# Antibody recognition of a Brachyspira HMA domain

The target is an HMA domain-containing protein from Brachyspira.

Target sequence: MKNVTIKIKGMGCQNCVKAVTEELSALDGVSKVNVSLENACAEVEYDESKVSTDKMLDTIKELEYEPSL

Starting antibody Fv, numbered sequentially along each chain: VH: QVQLQESGPGLVKPSETLSLTCTVSGYSISSGGIWGWIRQPPGKGLEWIGSIIGLEFIYYNPSLKTRVTISVDTSKNQFSLKLSSVTAADTAVYYCARYPNDYSGGSGLSMDALDIWGQGTMVTVSS VL: QSALTQPPSASGSPGQSVTISCTGTSSDTRYFDYVSWYQQHPGKAPKLMIYEDSKRPSGVPDRFSGSKSGNTASLTVSGLQAEDEADYYCSSVGRKNELVFGGGTKLTVL

In silico complex, binder last:
Amino acid sequence: MKNVTIKIKGMGCQNCVKAVTEELSALDGVSKVNVSLENACAEVEYDESKVSTDKMLDTIKELEYEPSL
Amino acid sequence: QVQLQESGPGLVKPSETLSLTCTVSGYSISSGGIWGWIRQPPGKGLEWIGSIIGLEFIYYNPSLKTRVTISVDTSKNQFSLKLSSVTAADTAVYYCARYPNDYSGGSGLSMDALDIWGQGTMVTVSS
Amino acid sequence: QSALTQPPSASGSPGQSVTISCTGTSSDTRYFDYVSWYQQHPGKAPKLMIYEDSKRPSGVPDRFSGSKSGNTASLTVSGLQAEDEADYYCSSVGRKNELVFGGGTKLTVL
Repeated sequence: MKNVTIKIKGMGCQNCVKAVTEELSALDGVSKVNVSLENACAEVEYDESKVSTDKMLDTIKELEYEPSL
Repeated sequence: QVQLQESGPGLVKPSETLSLTCTVSGYSISSGGIWGWIRQPPGKGLEWIGSIIGLEFIYYNPSLKTRVTISVDTSKNQFSLKLSSVTAADTAVYYCARYPNDYSGGSGLSMDALDIWGQGTMVTVSS
Repeated sequence: QSALTQPPSASGSPGQSVTISCTGTSSDTRYFDYVSWYQQHPGKAPKLMIYEDSKRPSGVPDRFSGSKSGNTASLTVSGLQAEDEADYYCSSVGRKNELVFGGGTKLTVL
């Protein structure tokens, strides 16, 4: 299991947090997701044999936010 | 402690641009925050116009998006609203407001609630 | 038209409880959370009464309570008092950072 912190711009509301949390948590291999409006980031615990950070970035981009590592 | 005050012309001619300024005291806009404009036509409900988050991201009500600009002047501790091509339908009380970032529970910057409002300024669109 | 539907009016007698509903009708109904409620007396700016569905800002009496079930949020005013006569608005922000107000409810204290 690995951990990554993804910076996310464009989250202005708690429903934004809910959307990112739900979509990242739905990825096979993601075990924990903690999204923070205050810190503008998501902390993700995952199995690197099942899911990549690129897939996480794509997932967040599809929600129309601006992720980066 | 944080206070907001709207200012600008109370009368605007049709087809011209409505221009308002919100002066912030007790807080430095350069520190960030979420700031918004809301309006209320006489006898009607509240309508969100737009918000600026962290001096960087601006979001507008889709129904007004083509006519509205929100901007910030950190040197004057002000944020402003311009609404172009006004008609009688734009007659309303205009409020500026701040979104809280310091409630019990420490949720941070969020557009979900507006805890500090200016007193409002009436703008009439008439020839 | 608002994507949040409120009854246009509600009423109660002093000391009673009144509940005002706020129902989401937008395509983003699964992200209908974190509802706020505002009280507005005539000629005054709105005042935040409830945020995050059920939390009260400091200085708001505990007779004001909020709840949410499914696609409907509710504001309940218990121990109704004359000064509670006002307009009440709900609001929610969808995941695309769009703030929407309900149409408002005029609460009358009989």

All structures and binding effects described here are computed predictions, not measurements.

## Light-chain E52F + N97K

This variant underperforms the parent sequence in silico. In CDR-L2, E52 hydrogen-bonds to target Q14, whereas phenylalanine can only lie against it. In CDR-L3, N97 hydrogen-bonds to the backbone of target G10 and G12, while lysine instead rests on target C16 and Y65. Trading directional bonds for packing is a plausible cost, though either change could be responsible.

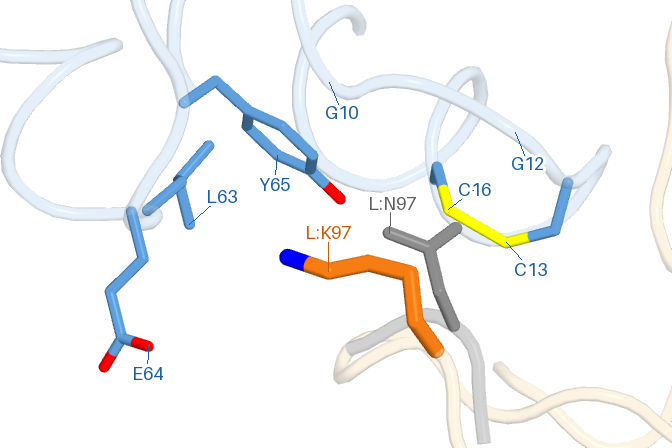
Light-chain N97K near target G10, G12, C16 and Y65, with the old side chain gray, the new one orange and target residues blue. Here and below, any dashes link polar atoms that lie close in one sampled model; a bond that most other predictions lack is treated as absent in the text.

## Heavy-chain G108F

In silico, the variant is on a par with the parent sequence. G108 in CDR-H3 only grazes target E38, and phenylalanine only grazes target Q14. The ring apparently finds no surface to bury itself against, and glycine stays.

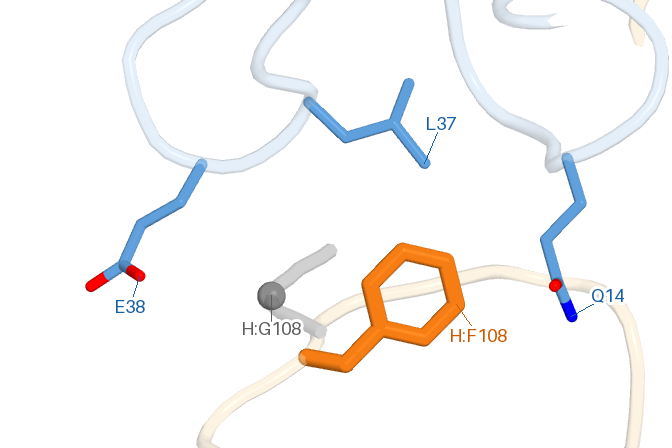
Heavy-chain G108F with target Q14, L37 and E38.

## Heavy-chain Y59S + G106S

The pair leaves computed performance about level. Y59 in CDR-H2 brushes target G10 and serine loses that touch, while position 106 in CDR-H3 makes no lasting contact as either residue. Both positions seem peripheral, and neither change is kept.

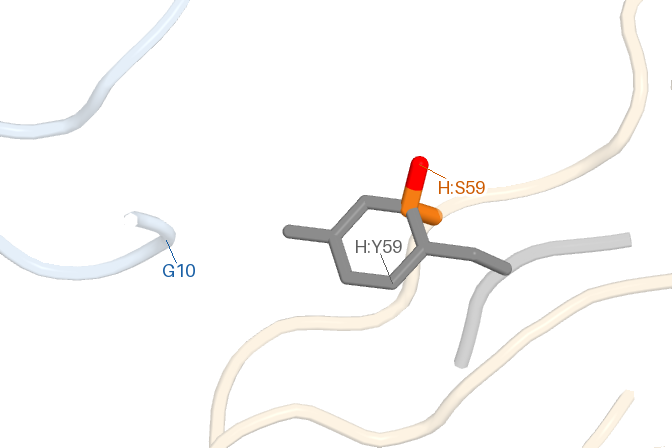
Heavy-chain Y59S beside target G10.

## Light-chain Y31I

Isoleucine matches the parent sequence in silico. Y31 in CDR-L1 lies along target N15, K18 and A19 in a helix, with a backbone hydrogen bond to N15. Isoleucine merely skims N15. The contacts do not explain why so large a loss is tolerated, and tyrosine remains.

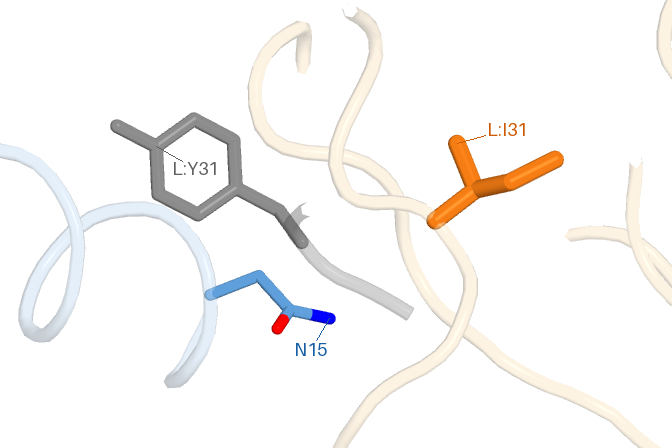
Light-chain Y31I near target N15, with the old binder laid onto the new pose.

## Light-chain R95H

The computed result is essentially a tie. Histidine preserves this CDR-L3 position's packing against target A19 and its backbone hydrogen bond to target Y65, but gives up arginine's bond to the backbone of target L63. That bond appears dispensable. The parent sequence is unchanged.

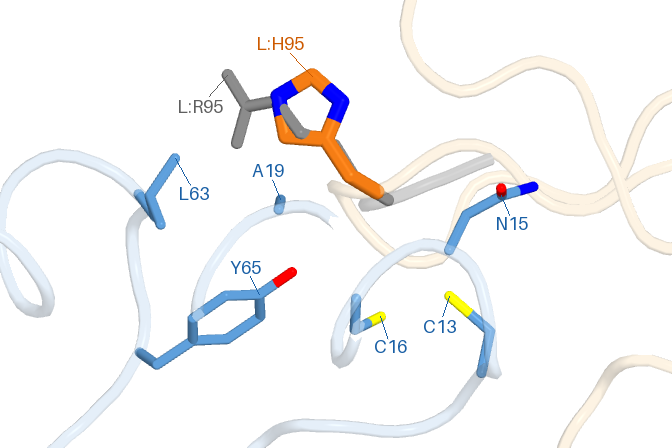
Light-chain R95H among target A19, L63 and Y65.

## Heavy-chain F57W + light-chain F32E

This combination underperforms by a wide margin in silico. Originally, F57 in CDR-H2 just reaches target K9, and F32 in CDR-L1 just reaches target N15. The variant has no reliable modelled arrangement, so its contacts cannot be read. Added bulk at 57 or loss of an aromatic support within CDR-L1 might be responsible.

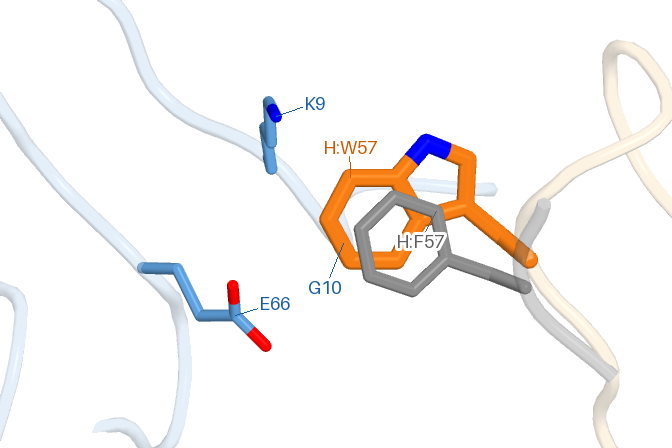
Heavy-chain F57W near target K9, G10 and E66, with the variant laid onto the earlier design's pose.

## Heavy-chain E56Q + light-chain D33Q

The parent sequence outperforms this variant in silico. Position 56 in CDR-H2 has no steady partner before or after. In CDR-L1, D33 forms a salt bridge with target K18 and a backbone hydrogen bond to target N15. Glutamine still hydrogen-bonds to K18, but the charge pairing and the bond to N15 are gone, as are backbone bonds from light-chain R30 and Y31. A loosened CDR-L1 is the likelier cause, though the changes are not separated.

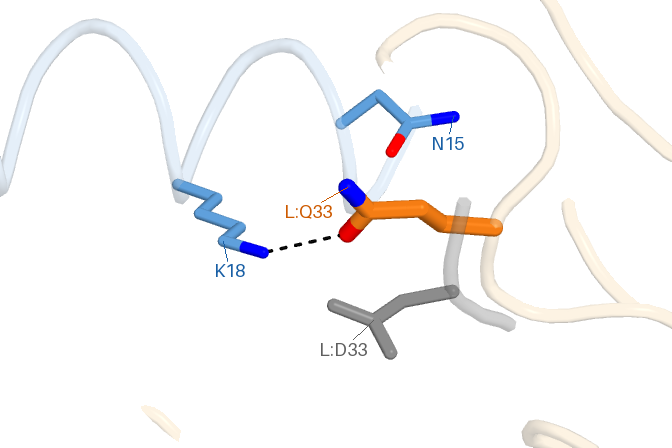
Light-chain D33Q with target N15 and K18.

## Heavy-chain L109I + light-chain Y34L

Together these changes underperform in silico. Either side chain at CDR-H3 position 109 makes only glancing contact with target L37. Y34 in CDR-L1 covers target Q14 and N15, whereas leucine reaches only Q14, and light-chain D33 also loses its bond to N15. This suggests that a broad ring suits the start of the helix, although the heavy-chain change may contribute.

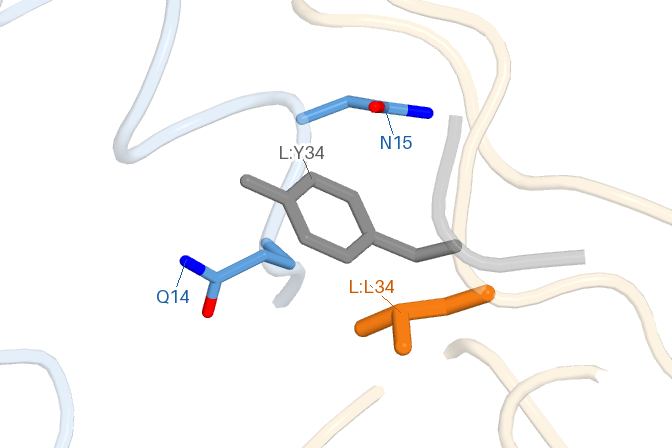
Light-chain Y34L against target Q14 and N15.

## Heavy-chain F57E

Glutamate outperforms the parent sequence in silico and is carried forward. Phenylalanine grazes target K9, and glutamate lightly touches both K9 and G10. An acid may suit the lysine's neighborhood better than a ring, although no salt bridge is modelled. Elsewhere, heavy-chain D112 gains a hydrogen bond to target Q14, but that bond also appears in variants that bring no improvement.

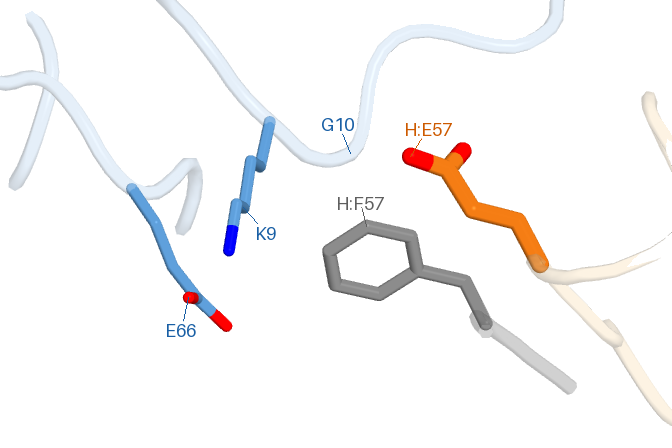
Heavy-chain F57E near target K9, G10 and E66.

## Heavy-chain G32R + E56R

Against the new parent sequence, this variant is about even in silico. Neither original residue holds a steady contact. R32 in CDR-H1 makes a salt bridge with target E38, and R56 brushes target L37 and E38. Water competes strongly for exposed charges, which may explain why the new pairing brings no net gain. Neither arginine is retained.

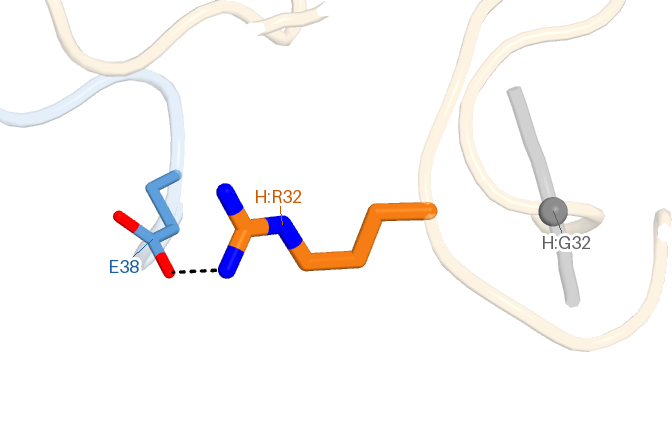
Heavy-chain G32R beside target E38.

## Heavy-chain I53F + light-chain V93T

The variant outperforms its parent sequence in silico, and both changes are adopted. I53 in CDR-H2 scarcely reaches target G12, whereas phenylalanine settles against it. Glycine leaves the backbone exposed, offering a surface for a flat ring. In CDR-L3, threonine is close to valine in shape and keeps its packing against target C13 and backbone bond to target N15. The ring is the more visible gain, but the credit cannot be divided. Light-chain E52 loses its bond to target Q14, so that bond seems inessential.

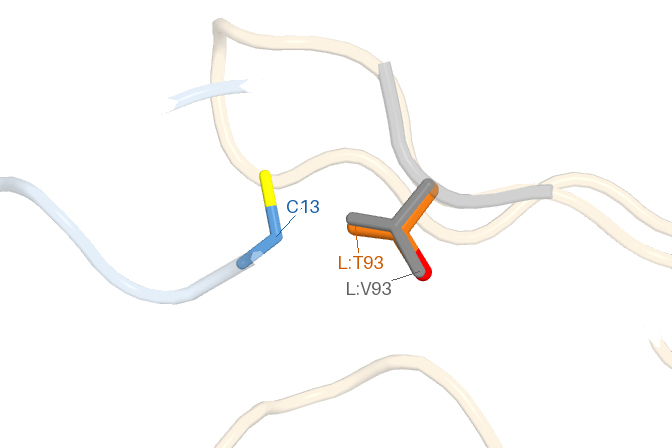
Light-chain V93T next to target C13.

## Heavy-chain D112F

This single change underperforms severely in silico. D112 in CDR-H3 nestles against target C13 and Q14 and hydrogen-bonds to Q14, including its backbone. Backbone amides at the start of a helix are natural partners for a carboxylate. Phenylalanine is bulkier and cannot accept such bonds, which probably explains why no dependable complex is predicted.

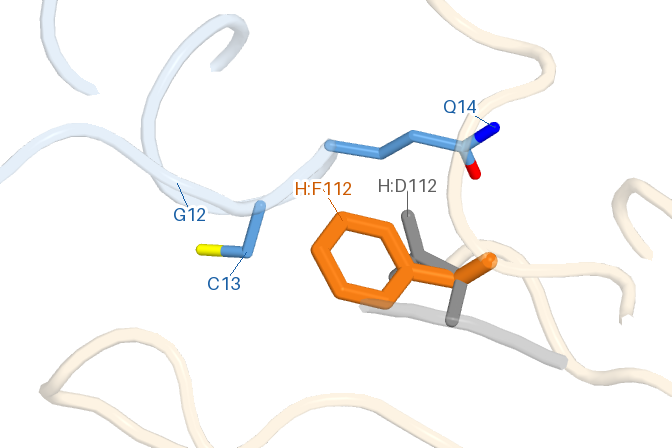
Heavy-chain D112F with target G12, C13 and Q14.

## Heavy-chain M111E + light-chain Y34P

In silico, the parent sequence far outperforms this pair. M111 in CDR-H3 lies against target G12 and bonds to it backbone to backbone, while Y34 covers target Q14 and N15. The variant yields no trustworthy pose. Glutamate could bury a charge, and proline removes the ring and constrains the backbone, so either might disrupt the site.

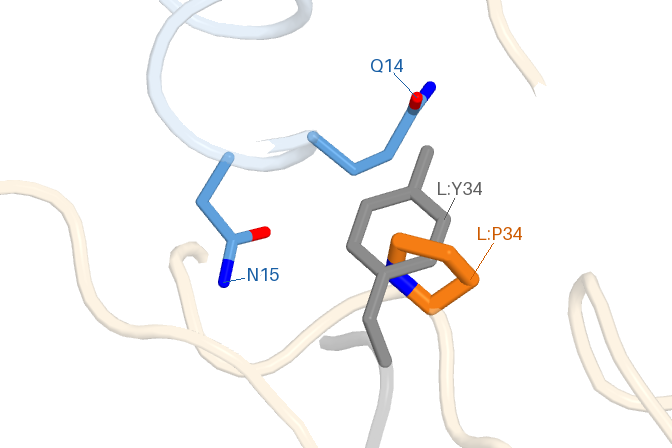
Light-chain Y34P near target Q14 and N15.

## Light-chain G94S + R95H

These CDR-L3 changes outperform the parent sequence in silico and are both kept. Serine, like glycine, only skims target C13, N15 and C16. Histidine retains the contacts with target A19 and Y65 but lets go of L63. Salt bridges from light-chain R30 to target E22 and light-chain K96 to target E64 also disappear, so the contacts do not explain the gain. R95H alone was neutral in an earlier parent sequence, hinting that serine, perhaps by stiffening the loop, or the combination matters.

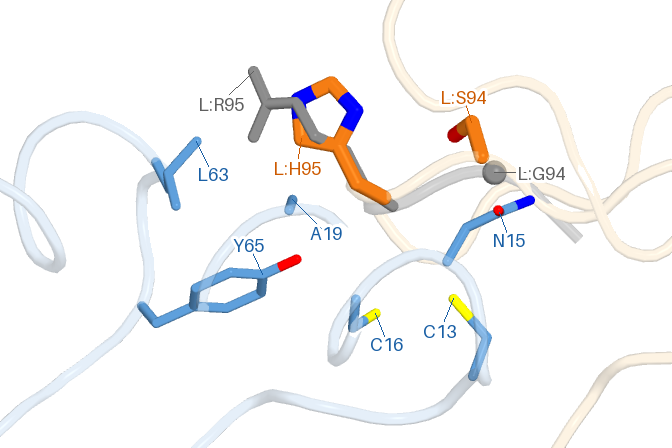
Light-chain G94S + R95H among target C13, N15, C16, A19, L63 and Y65.

## Heavy-chain S107D + light-chain T93K

This variant underperforms in silico and is set aside. S107 in CDR-H3 grazes target L37 and E38, and aspartate stays near the like-charged E38. K93 keeps threonine's contacts and adds a hydrogen bond to the backbone of target G12. However, heavy-chain M111 loses its own bond to G12, and heavy-chain S110 leaves target C13. The long lysine may crowd CDR-H3, though charge repulsion at 107 could also contribute.

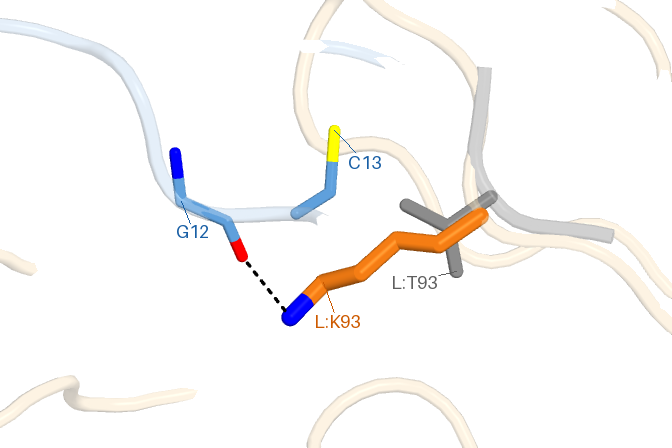
Light-chain T93K with target G12 and C13.

## What the target asks of a binder

The best design carries heavy-chain I53F + F57E and light-chain V93T + G94S + R95H. It far outperforms the starting antibody in silico, with a confidently predicted interface.

Final sequence: VH: QVQLQESGPGLVKPSETLSLTCTVSGYSISSGGIWGWIRQPPGKGLEWIGSIFGLEEIYYNPSLKTRVTISVDTSKNQFSLKLSSVTAADTAVYYCARYPNDYSGGSGLSMDALDIWGQGTMVTVSS VL: QSALTQPPSASGSPGQSVTISCTGTSSDTRYFDYVSWYQQHPGKAPKLMIYEDSKRPSGVPDRFSGSKSGNTASLTVSGLQAEDEADYYCSSTSHKNELVFGGGTKLTVL

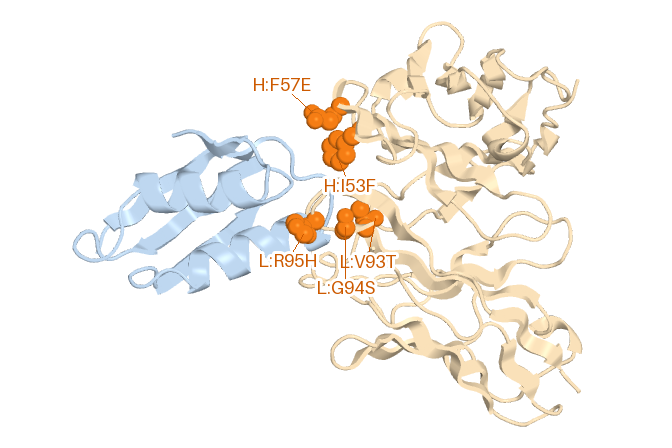
The final complex, with the target pale blue, the binder pale orange and side chains that differ from the start as orange spheres.

The predictions favor a close fit around the target's G10–C13 loop and the helix that follows. The loop's backbone takes hydrogen bonds from heavy-chain M111 and light-chain N97, with a ring at heavy-chain 53 against target G12 and a compact residue at light-chain 93 against target C13. The clearest requirement is at heavy-chain 112, where a small acid bonds to target Q14.

Along the helix, the models favor aspartate at light-chain 33 facing target K18 and tyrosine at light-chain 34 over target Q14 and N15. Light-chain 31 and 95 lie against the helix but tolerate substitution, with histidine at 95 favored alongside serine at 94. Heavy-chain 57, near target K9, does better with glutamate than with phenylalanine.

The predictions argue against bulk at heavy-chain 112 and, less directly because these changes come in pairs, against lysine at light-chain 93 or 97, neutralizing light-chain 33, or removing the ring at light-chain 34. An extra salt bridge at the rim, to target E38, brings no computed benefit.